# A nanobody against an LTD domain-containing protein

The starting design is a nanobody that lays its CDR3 loop and one framework face against an LTD domain-containing protein from Paracoccaceae. All structures and effects on binding described here come from prediction, not from laboratory measurement.

Target sequence: MATTAYSLVEDWIAQNRYTASGDTDIILSNTGARIVTWSLTDTNAKPQITVKQGHPVLPFQSRAMRLKDGERIWLAGENATASLGV

Starting nanobody: QVQLVESGGGVVQPGRSLRLSCAASGFTDDFYIMGWYRQAPGKQRELVASIDIDNGETNYADSVKGRFTISRDNSKNTMYLQMNSLKPEDTAVYYCARFGIDPDSYYWLGDYWGQGTQVTVSS

Predicted starting complex, target first:
């Protein structure tokens, strides 16, 4: 399992986007005291919803999920930190 | 000006009980999740218990299930953590946290933390 750390901002940006190659199990962990939000897209275009409308991961919590081949997961949160285990 | 204030910590012998309180003031949100977290020396902060005020759903860390109970006072803006059968492993600073949600748009409104209260379980 490879783990990537992210320093997040209050915007959906490509630096904080992961693209699944093949159907991929991930663990998304909020590693700090700020809320992390996430959203999925089928393309490299940023999500149409705002960062605050993304799905939350509460501080110091983890979420397991499965991404479909080619799905992008976008991570955001003002002064938040996260890690993604693939 | 919003504020969360924890109280009720102390030093107790193993097997005894403590009840922590989290008094909230200045908040205007109607929907939120409240949680108790703890941090032992040299360890990462961890969620102990949470409650979703909208639907009443609770969650507990495996290490405290059956021993700790999160609750709230409906007439006051206060959340509680009843801690029974305390063990030395429960020694930590306990933090109250609140995560506000806009009920119409489901926008996250903010995350707020108290200053913490020390719980020490030792013989």
């Amino acid at each position: 399992m490879a783990t990537t750390a992210y320093s997040l901002v209050e915007d959906w940006i490509a630096q904080n986007r992961y693209t699944a190659s093949g159907d991929t199990d991930i663990i998304l962990s909020n590693t700090g005291a700020r809320i992390v939000t996430w959203s999925l897209t089928d393309t490299n275009a940023k999500p149409q919803i705002t960062v605050k409308q993304g799905h939350p991961v509460l501080p110091f919590q983890s979420r397991a999920m499965r991404l479909k081949d080619g799905e992008r997961i976008w991570l955001a949160g003002e002064n938040a930190t996260a890690s993604l285990g693939v | 000006q919003v504020q969360l204030v924890e109280s009720g910590g102390g030093v107790v012998q193993p097997g005894r009980s403590l009840r922590l309180s989290c008094a909230a003031s200045g908040f205007t949100d109607d929907f939120y999740i409240m949680g108790w977290y703890r941090q032992a020396p040299g360890k990462q902060r961890e969620l102990v218990a949470s409650i979703d005020i909208d639907n009443g759903e609770t969650n507990y860390a495996d290490s405290v299930k059956g021993r700790f109970t999160i609750s709230r006072d409906n007439s006051k803006n206060t959340m509680y953590l009843q801690m029974n059968s305390l063990k030395p492993e429960d020694t930590a600073v306990y933090y109250c946290a609140r995560f506000g949600i806009d009920p119409d748009s489901y926008y996250w409104l903010g995350d707020y933390w108290g200053q913490g209260t020390q719980v020490t379980v030792s013989s």

Numbering runs sequentially along each chain, not by an antibody scheme. The binder's framework residues Tyr37, Arg45, Leu47 and Trp113 gather around target Pro59, Phe60 and Gln61. Beside them, binder Ile33, Phe99 and Trp108 cover a hydrophobic patch formed by target Ile35, Leu58 and Pro59. CDR3 also reaches the target's helical Lys52 and Gln53, and its Asp111 forms a salt bridge with target Arg34.

## CDR3 beside target Lys52 and Arg34

The first candidate, Y107R+W108V+L109I, is expected to be a far weaker binder than the start. Originally, Tyr107 rests against target Lys52 and Gln53, Trp108 touches Ile35 and shares a backbone hydrogen bond with Lys52, and Leu109 has no regular partner. The candidate cannot be placed reliably, so its contacts are unknown. The start remains the template, the design on which further substitutions are made.

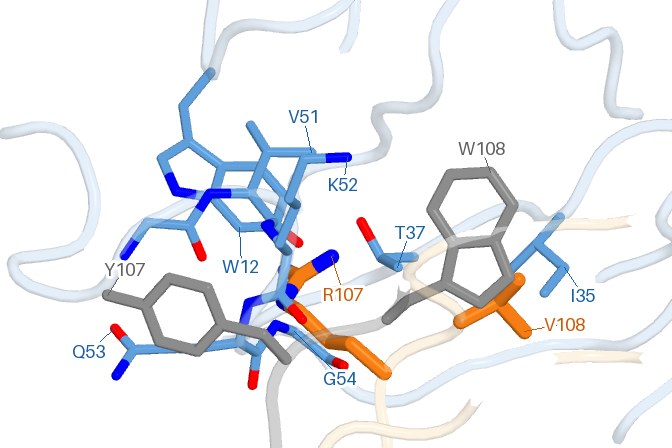
Y107R and W108V laid onto the template's pose, with old side chains gray, new ones orange and target residues, including Ile35, Lys52 and Gln53, blue. These views use one predicted model apiece and draw its polar contacts as dashes; the text counts only contacts that most of the models share.

Y107E is favored by the calculation and becomes the template. Glutamate keeps the tyrosine's contacts with target Lys52 and Gln53 and adds a hydrogen bond to Thr50, while binder Ser105 gains a backbone hydrogen bond to Gln53. A carboxylate plausibly suits this polar corner, with a hydroxyl to accept from and a positive charge nearby.

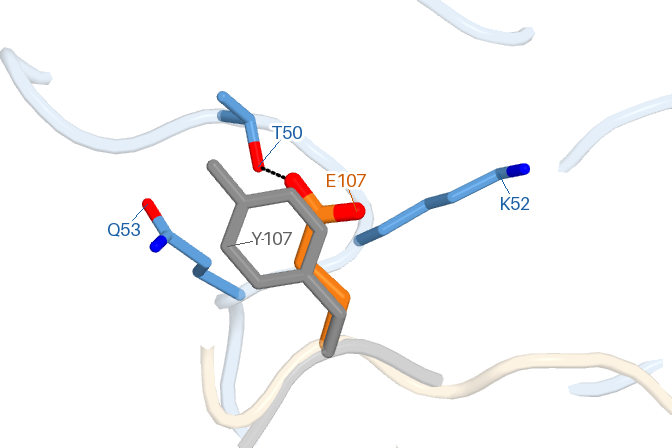
Y107E beside target Thr50, Lys52 and Gln53.

With E107K+D111W, a much weaker binder is expected. No dependable pose emerges to compare with Glu107's bond to target Thr50, or with Asp111's salt bridge to Arg34 and hydrogen bond to the Ile35 backbone. Removing two acids that face basic residues may be costly, though their shares cannot be separated.

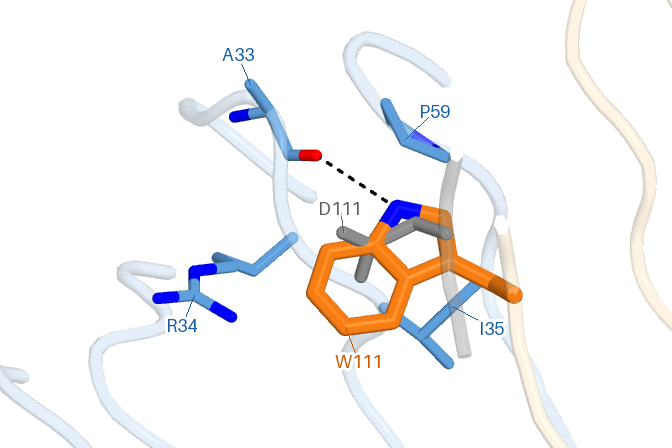
D111W with target Ala33, Arg34, Ile35 and Pro59.

The calculation favors Y106D+D111S, and both substitutions carry forward. Position 106 only grazes target Lys52 and Gln53, before and after. Ser111 gives up the aspartate's contacts with Arg34 and Ile35 and hydrogen-bonds to the backbone of target Ala33. The salt bridge therefore appears dispensable, at least when an acid arrives at 106.

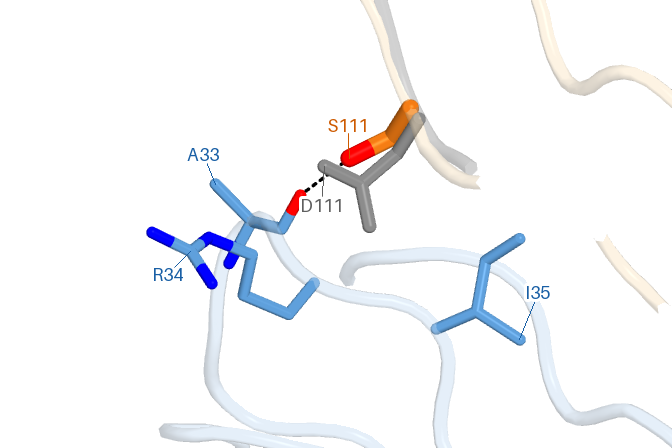
D111S with target Ala33, Arg34 and Ile35.

I101L+E107Y is expected to bind more weakly than this template. Neither residue at 101 engages the target consistently, and the restored Tyr107 holds none of the glutamate's contacts. The backbone bonds from binder Ser105 and Trp108 disappear, Trp108 moves from target Ile35 to Lys52, and Leu109 now touches both. This suggests that Glu107 helps keep the loop in register.

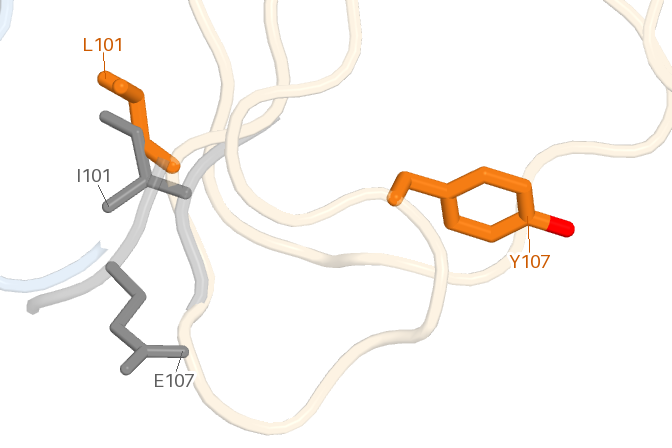
E107Y and I101L, with the old binder laid onto the new pose.

E107R is strongly disfavored. Arginine finds no lasting partner where glutamate met target Thr50, Lys52 and Gln53. The same backbone bonds are lost, and binder Trp108 leaves target Pro56 and leans on Lys52. Repulsion between the arginine and Lys52 is a reasonable inference.

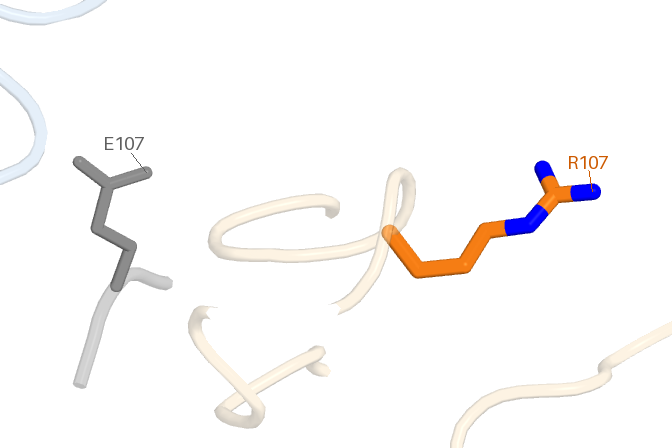
E107R, with the old binder superimposed on the new pose.

## The hydrophobic patch and its rim

F99E+E107Y is also expected to be a much weaker binder. In the template, Phe99 covers target Ile35, Leu58 and Pro59 while Glu107 bonds to Thr50, but the candidate's placement is too uncertain to read. A charge on that nonpolar patch would probably compound the loss of Glu107.

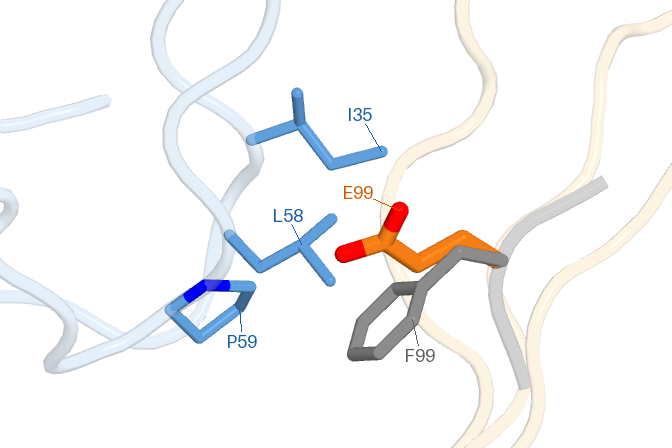
F99E laid onto the template's pose, near target Ile35, Leu58 and Pro59.

For F99M+S105T+S111A, the calculation predicts a stronger binder, which becomes the template. Met99 covers the same patch as phenylalanine, and Thr105 retains the backbone bond to target Gln53. Ala111 loses serine's hydrogen bond and merely brushes target Ala33, Ile35 and Pro59. Flexible methionine may fit more closely, but the contacts neither explain the gain nor single out a substitution.

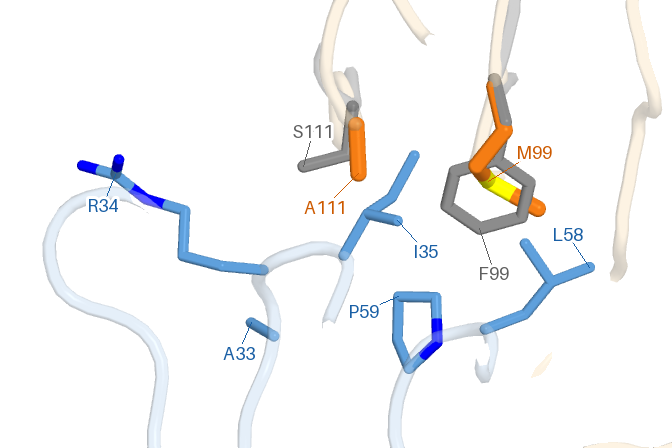
F99M and S111A with target Ala33, Arg34, Ile35, Leu58 and Pro59.

The reversion D106Y is disfavored. Either residue only skims target Lys52 and Gln53, although binder Met99 now loses touch with Pro59. The preference for aspartate could reflect longer-range attraction to Lys52 or an influence on loop shape.

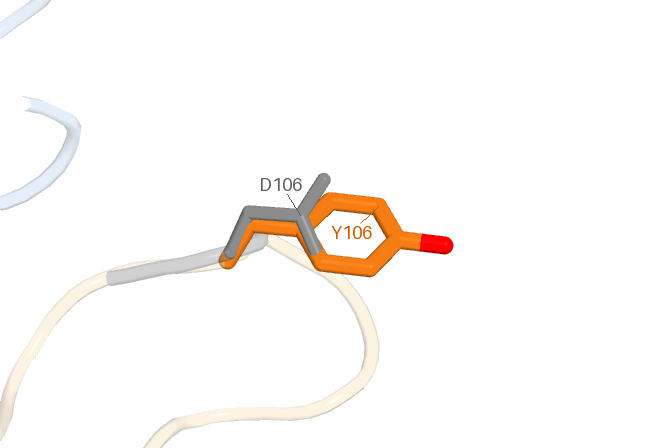
D106Y in the binder's CDR3.

W108Y gives a candidate expected to bind far more weakly. Tyrosine keeps the backbone bond to target Lys52 and the contact with Pro56, but misses Ile35 and Leu58, which tryptophan reaches. Binder Ile33 also parts from Leu58, and Met99 from Pro59. The broad indole seems to hold this hydrophobic cluster together in a way the smaller ring cannot.

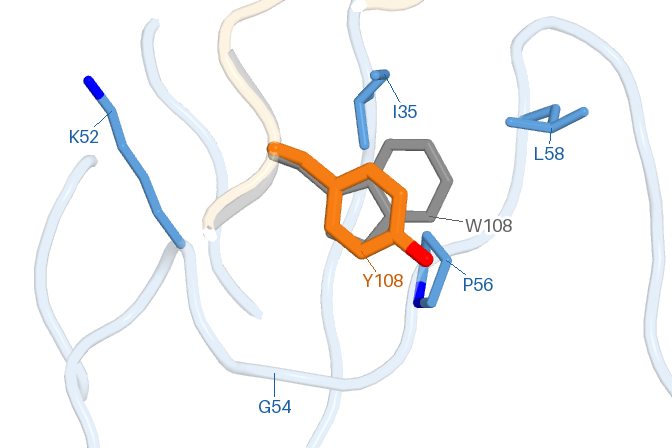
W108Y among target Ile35, Lys52, Gly54, Pro56 and Leu58.

## The flanks of Trp108 and the neighboring loops

T105Q+E107L+G110M is heavily disfavored. Gln105 and Leu107 lose their predecessors' hold on the target's Thr50 to Gln53 stretch, while Met110, like glycine, scarcely meets Ile35. Binder Trp108 slips from target Ile35 and Pro56 onto Lys52, with altered hydrogen bonding, and Leu109 takes up Ile35. The rearrangement resembles earlier ones without Glu107, although any of these substitutions could contribute.

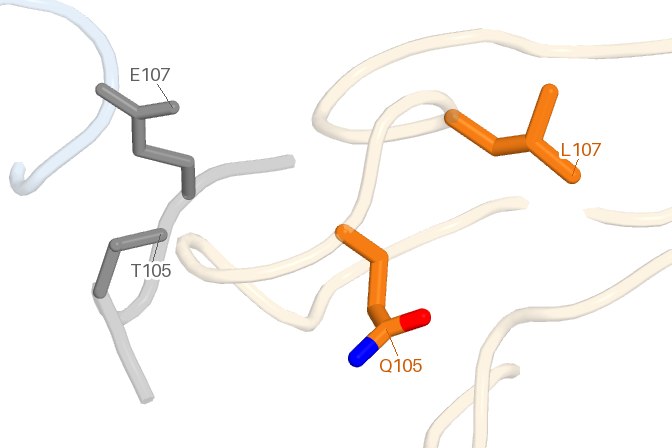
E107L and T105Q, with the old binder laid onto the new pose.

A far weaker binder is expected from I33F+T105R+G110L. In CDR1, Phe33 meets target Leu58 as isoleucine does, and Leu110 stays at the margin of Ile35. The visible loss is the backbone bond from 105 to target Gln53. Extra bulk at 33 or 110 might also strain the fit.

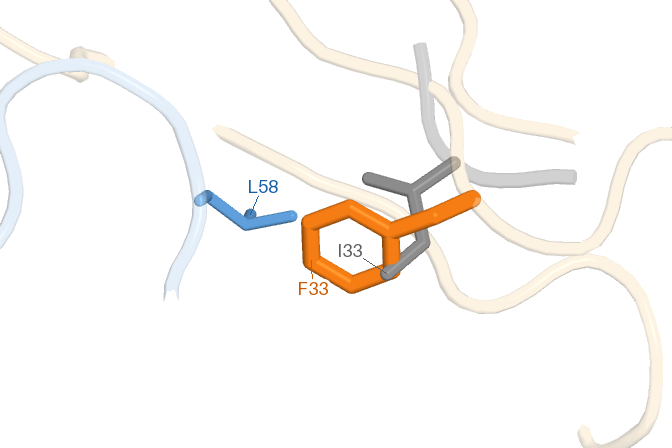
I33F beside target Leu58.

The calculation strongly disfavors I33Y+T105D+D106S. Tyr33 reaches target Pro56 as well as Leu58, but the binder sits differently overall. Asp105 loses the bond to Gln53, Ser106 grazes only Lys52, and the unchanged Glu107 lets go of Thr50, Lys52 and Gln53. The added CDR1 contact apparently cannot make up for these CDR3 losses.

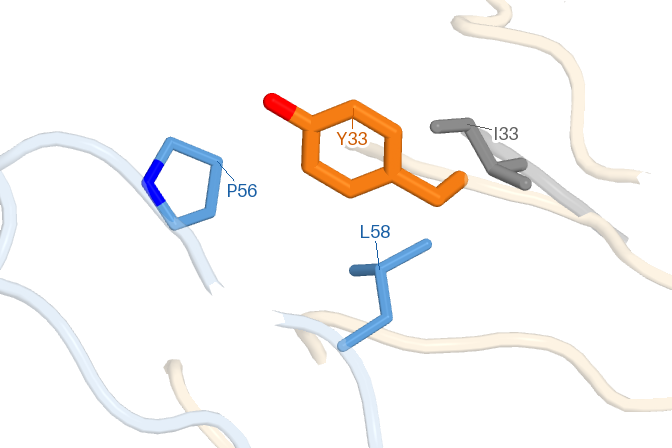
I33Y with target Pro56 and Leu58.

E107G+A111S is expected to be a much weaker binder. Ser111 regains the bond to the target's Ala33 backbone, while Gly107 loses the Thr50 bond and hardly reaches Lys52 or Gln53. Since serine served at 111 in an earlier template, the missing glutamate is the likelier cause.

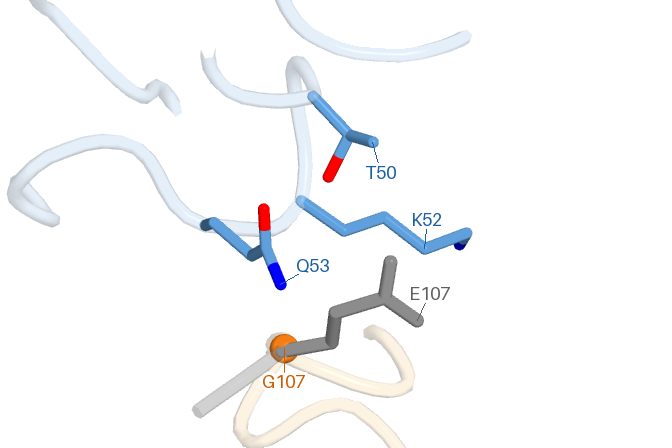
E107G beside target Thr50, Lys52 and Gln53.

T105S+D106E+G110A is disfavored by a wide margin, which the contacts do little to explain. Ser105 keeps the backbone bond to target Gln53, Glu106 remains peripheral to Lys52 and Gln53, and Ala110 loses only a faint touch on Ile35. Perhaps the loop needs glycine's backbone freedom at 110. Every candidate replacing it fares badly, but none changes it alone.

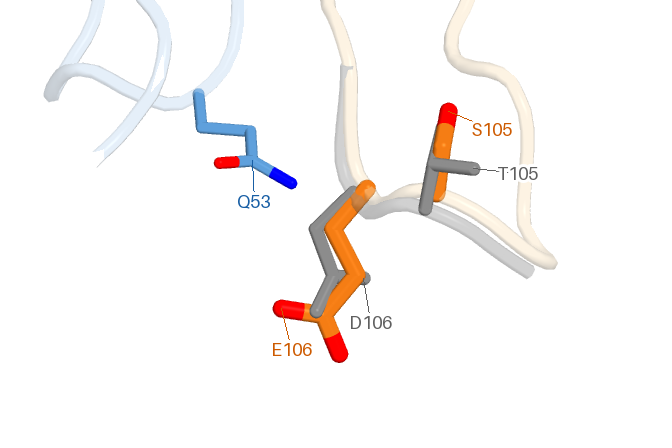
T105S and D106E near target Gln53.

T58I+E107Y+A111D is expected to bind far more weakly and yields no trustworthy pose. In the template, the binder's CDR2 residue Thr58 makes no persistent contact and Ala111 only light ones. Losing Glu107's hold on target Thr50, Lys52 and Gln53 is again a suspect, though it is not isolated here.

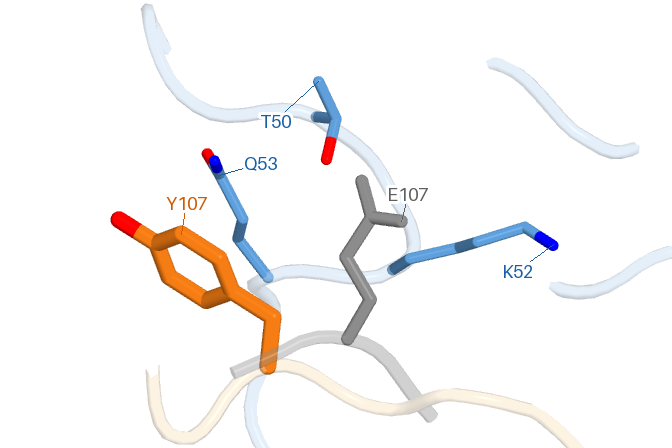
E107Y with target Thr50, Lys52 and Gln53.

## The whole interface

The best design overall is the template established by F99M+S105T+S111A. It differs from the start by F99M+S105T+Y106D+Y107E+D111A, has a confidently modelled interface, and is expected to be a far stronger binder.

Final nanobody: QVQLVESGGGVVQPGRSLRLSCAASGFTDDFYIMGWYRQAPGKQRELVASIDIDNGETNYADSVKGRFTISRDNSKNTMYLQMNSLKPEDTAVYYCARMGIDPDTDEWLGAYWGQGTQVTVSS

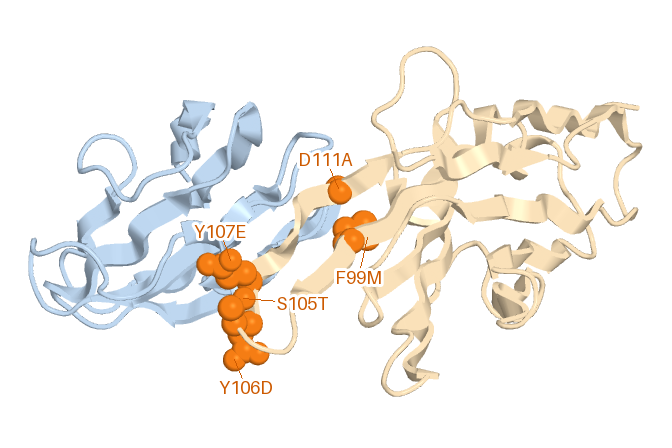
The final complex, with the target pale blue, the binder pale orange and side chains that differ from the start as orange spheres.

The predictions favor a hydrophobic center with an acidic edge. At the center, binder Trp108 spans target Ile35, Pro56 and Leu58 and bonds to the Lys52 backbone, supported by Ile33 and a nonpolar residue at 99, methionine in the best design. At the edge, Glu107 bonds to target Thr50, Asp106 is preferred to tyrosine, and threonine or serine at 105 allows the backbone bond to Gln53. Small residues are accepted at 111 without the Arg34 salt bridge. Framework Tyr37, Gln44, Arg45, Leu47 and Trp113 surround target Pro59 to Gln61, although no candidate tests them.

The calculations argue most directly against arginine at 107 and tyrosine at 106 or 108. On the less certain evidence of combined substitutions, they also discourage other replacements of Glu107, a charge at 99, aromatics at 33, long or charged residues at 105, tryptophan at 111 and giving up glycine at 110.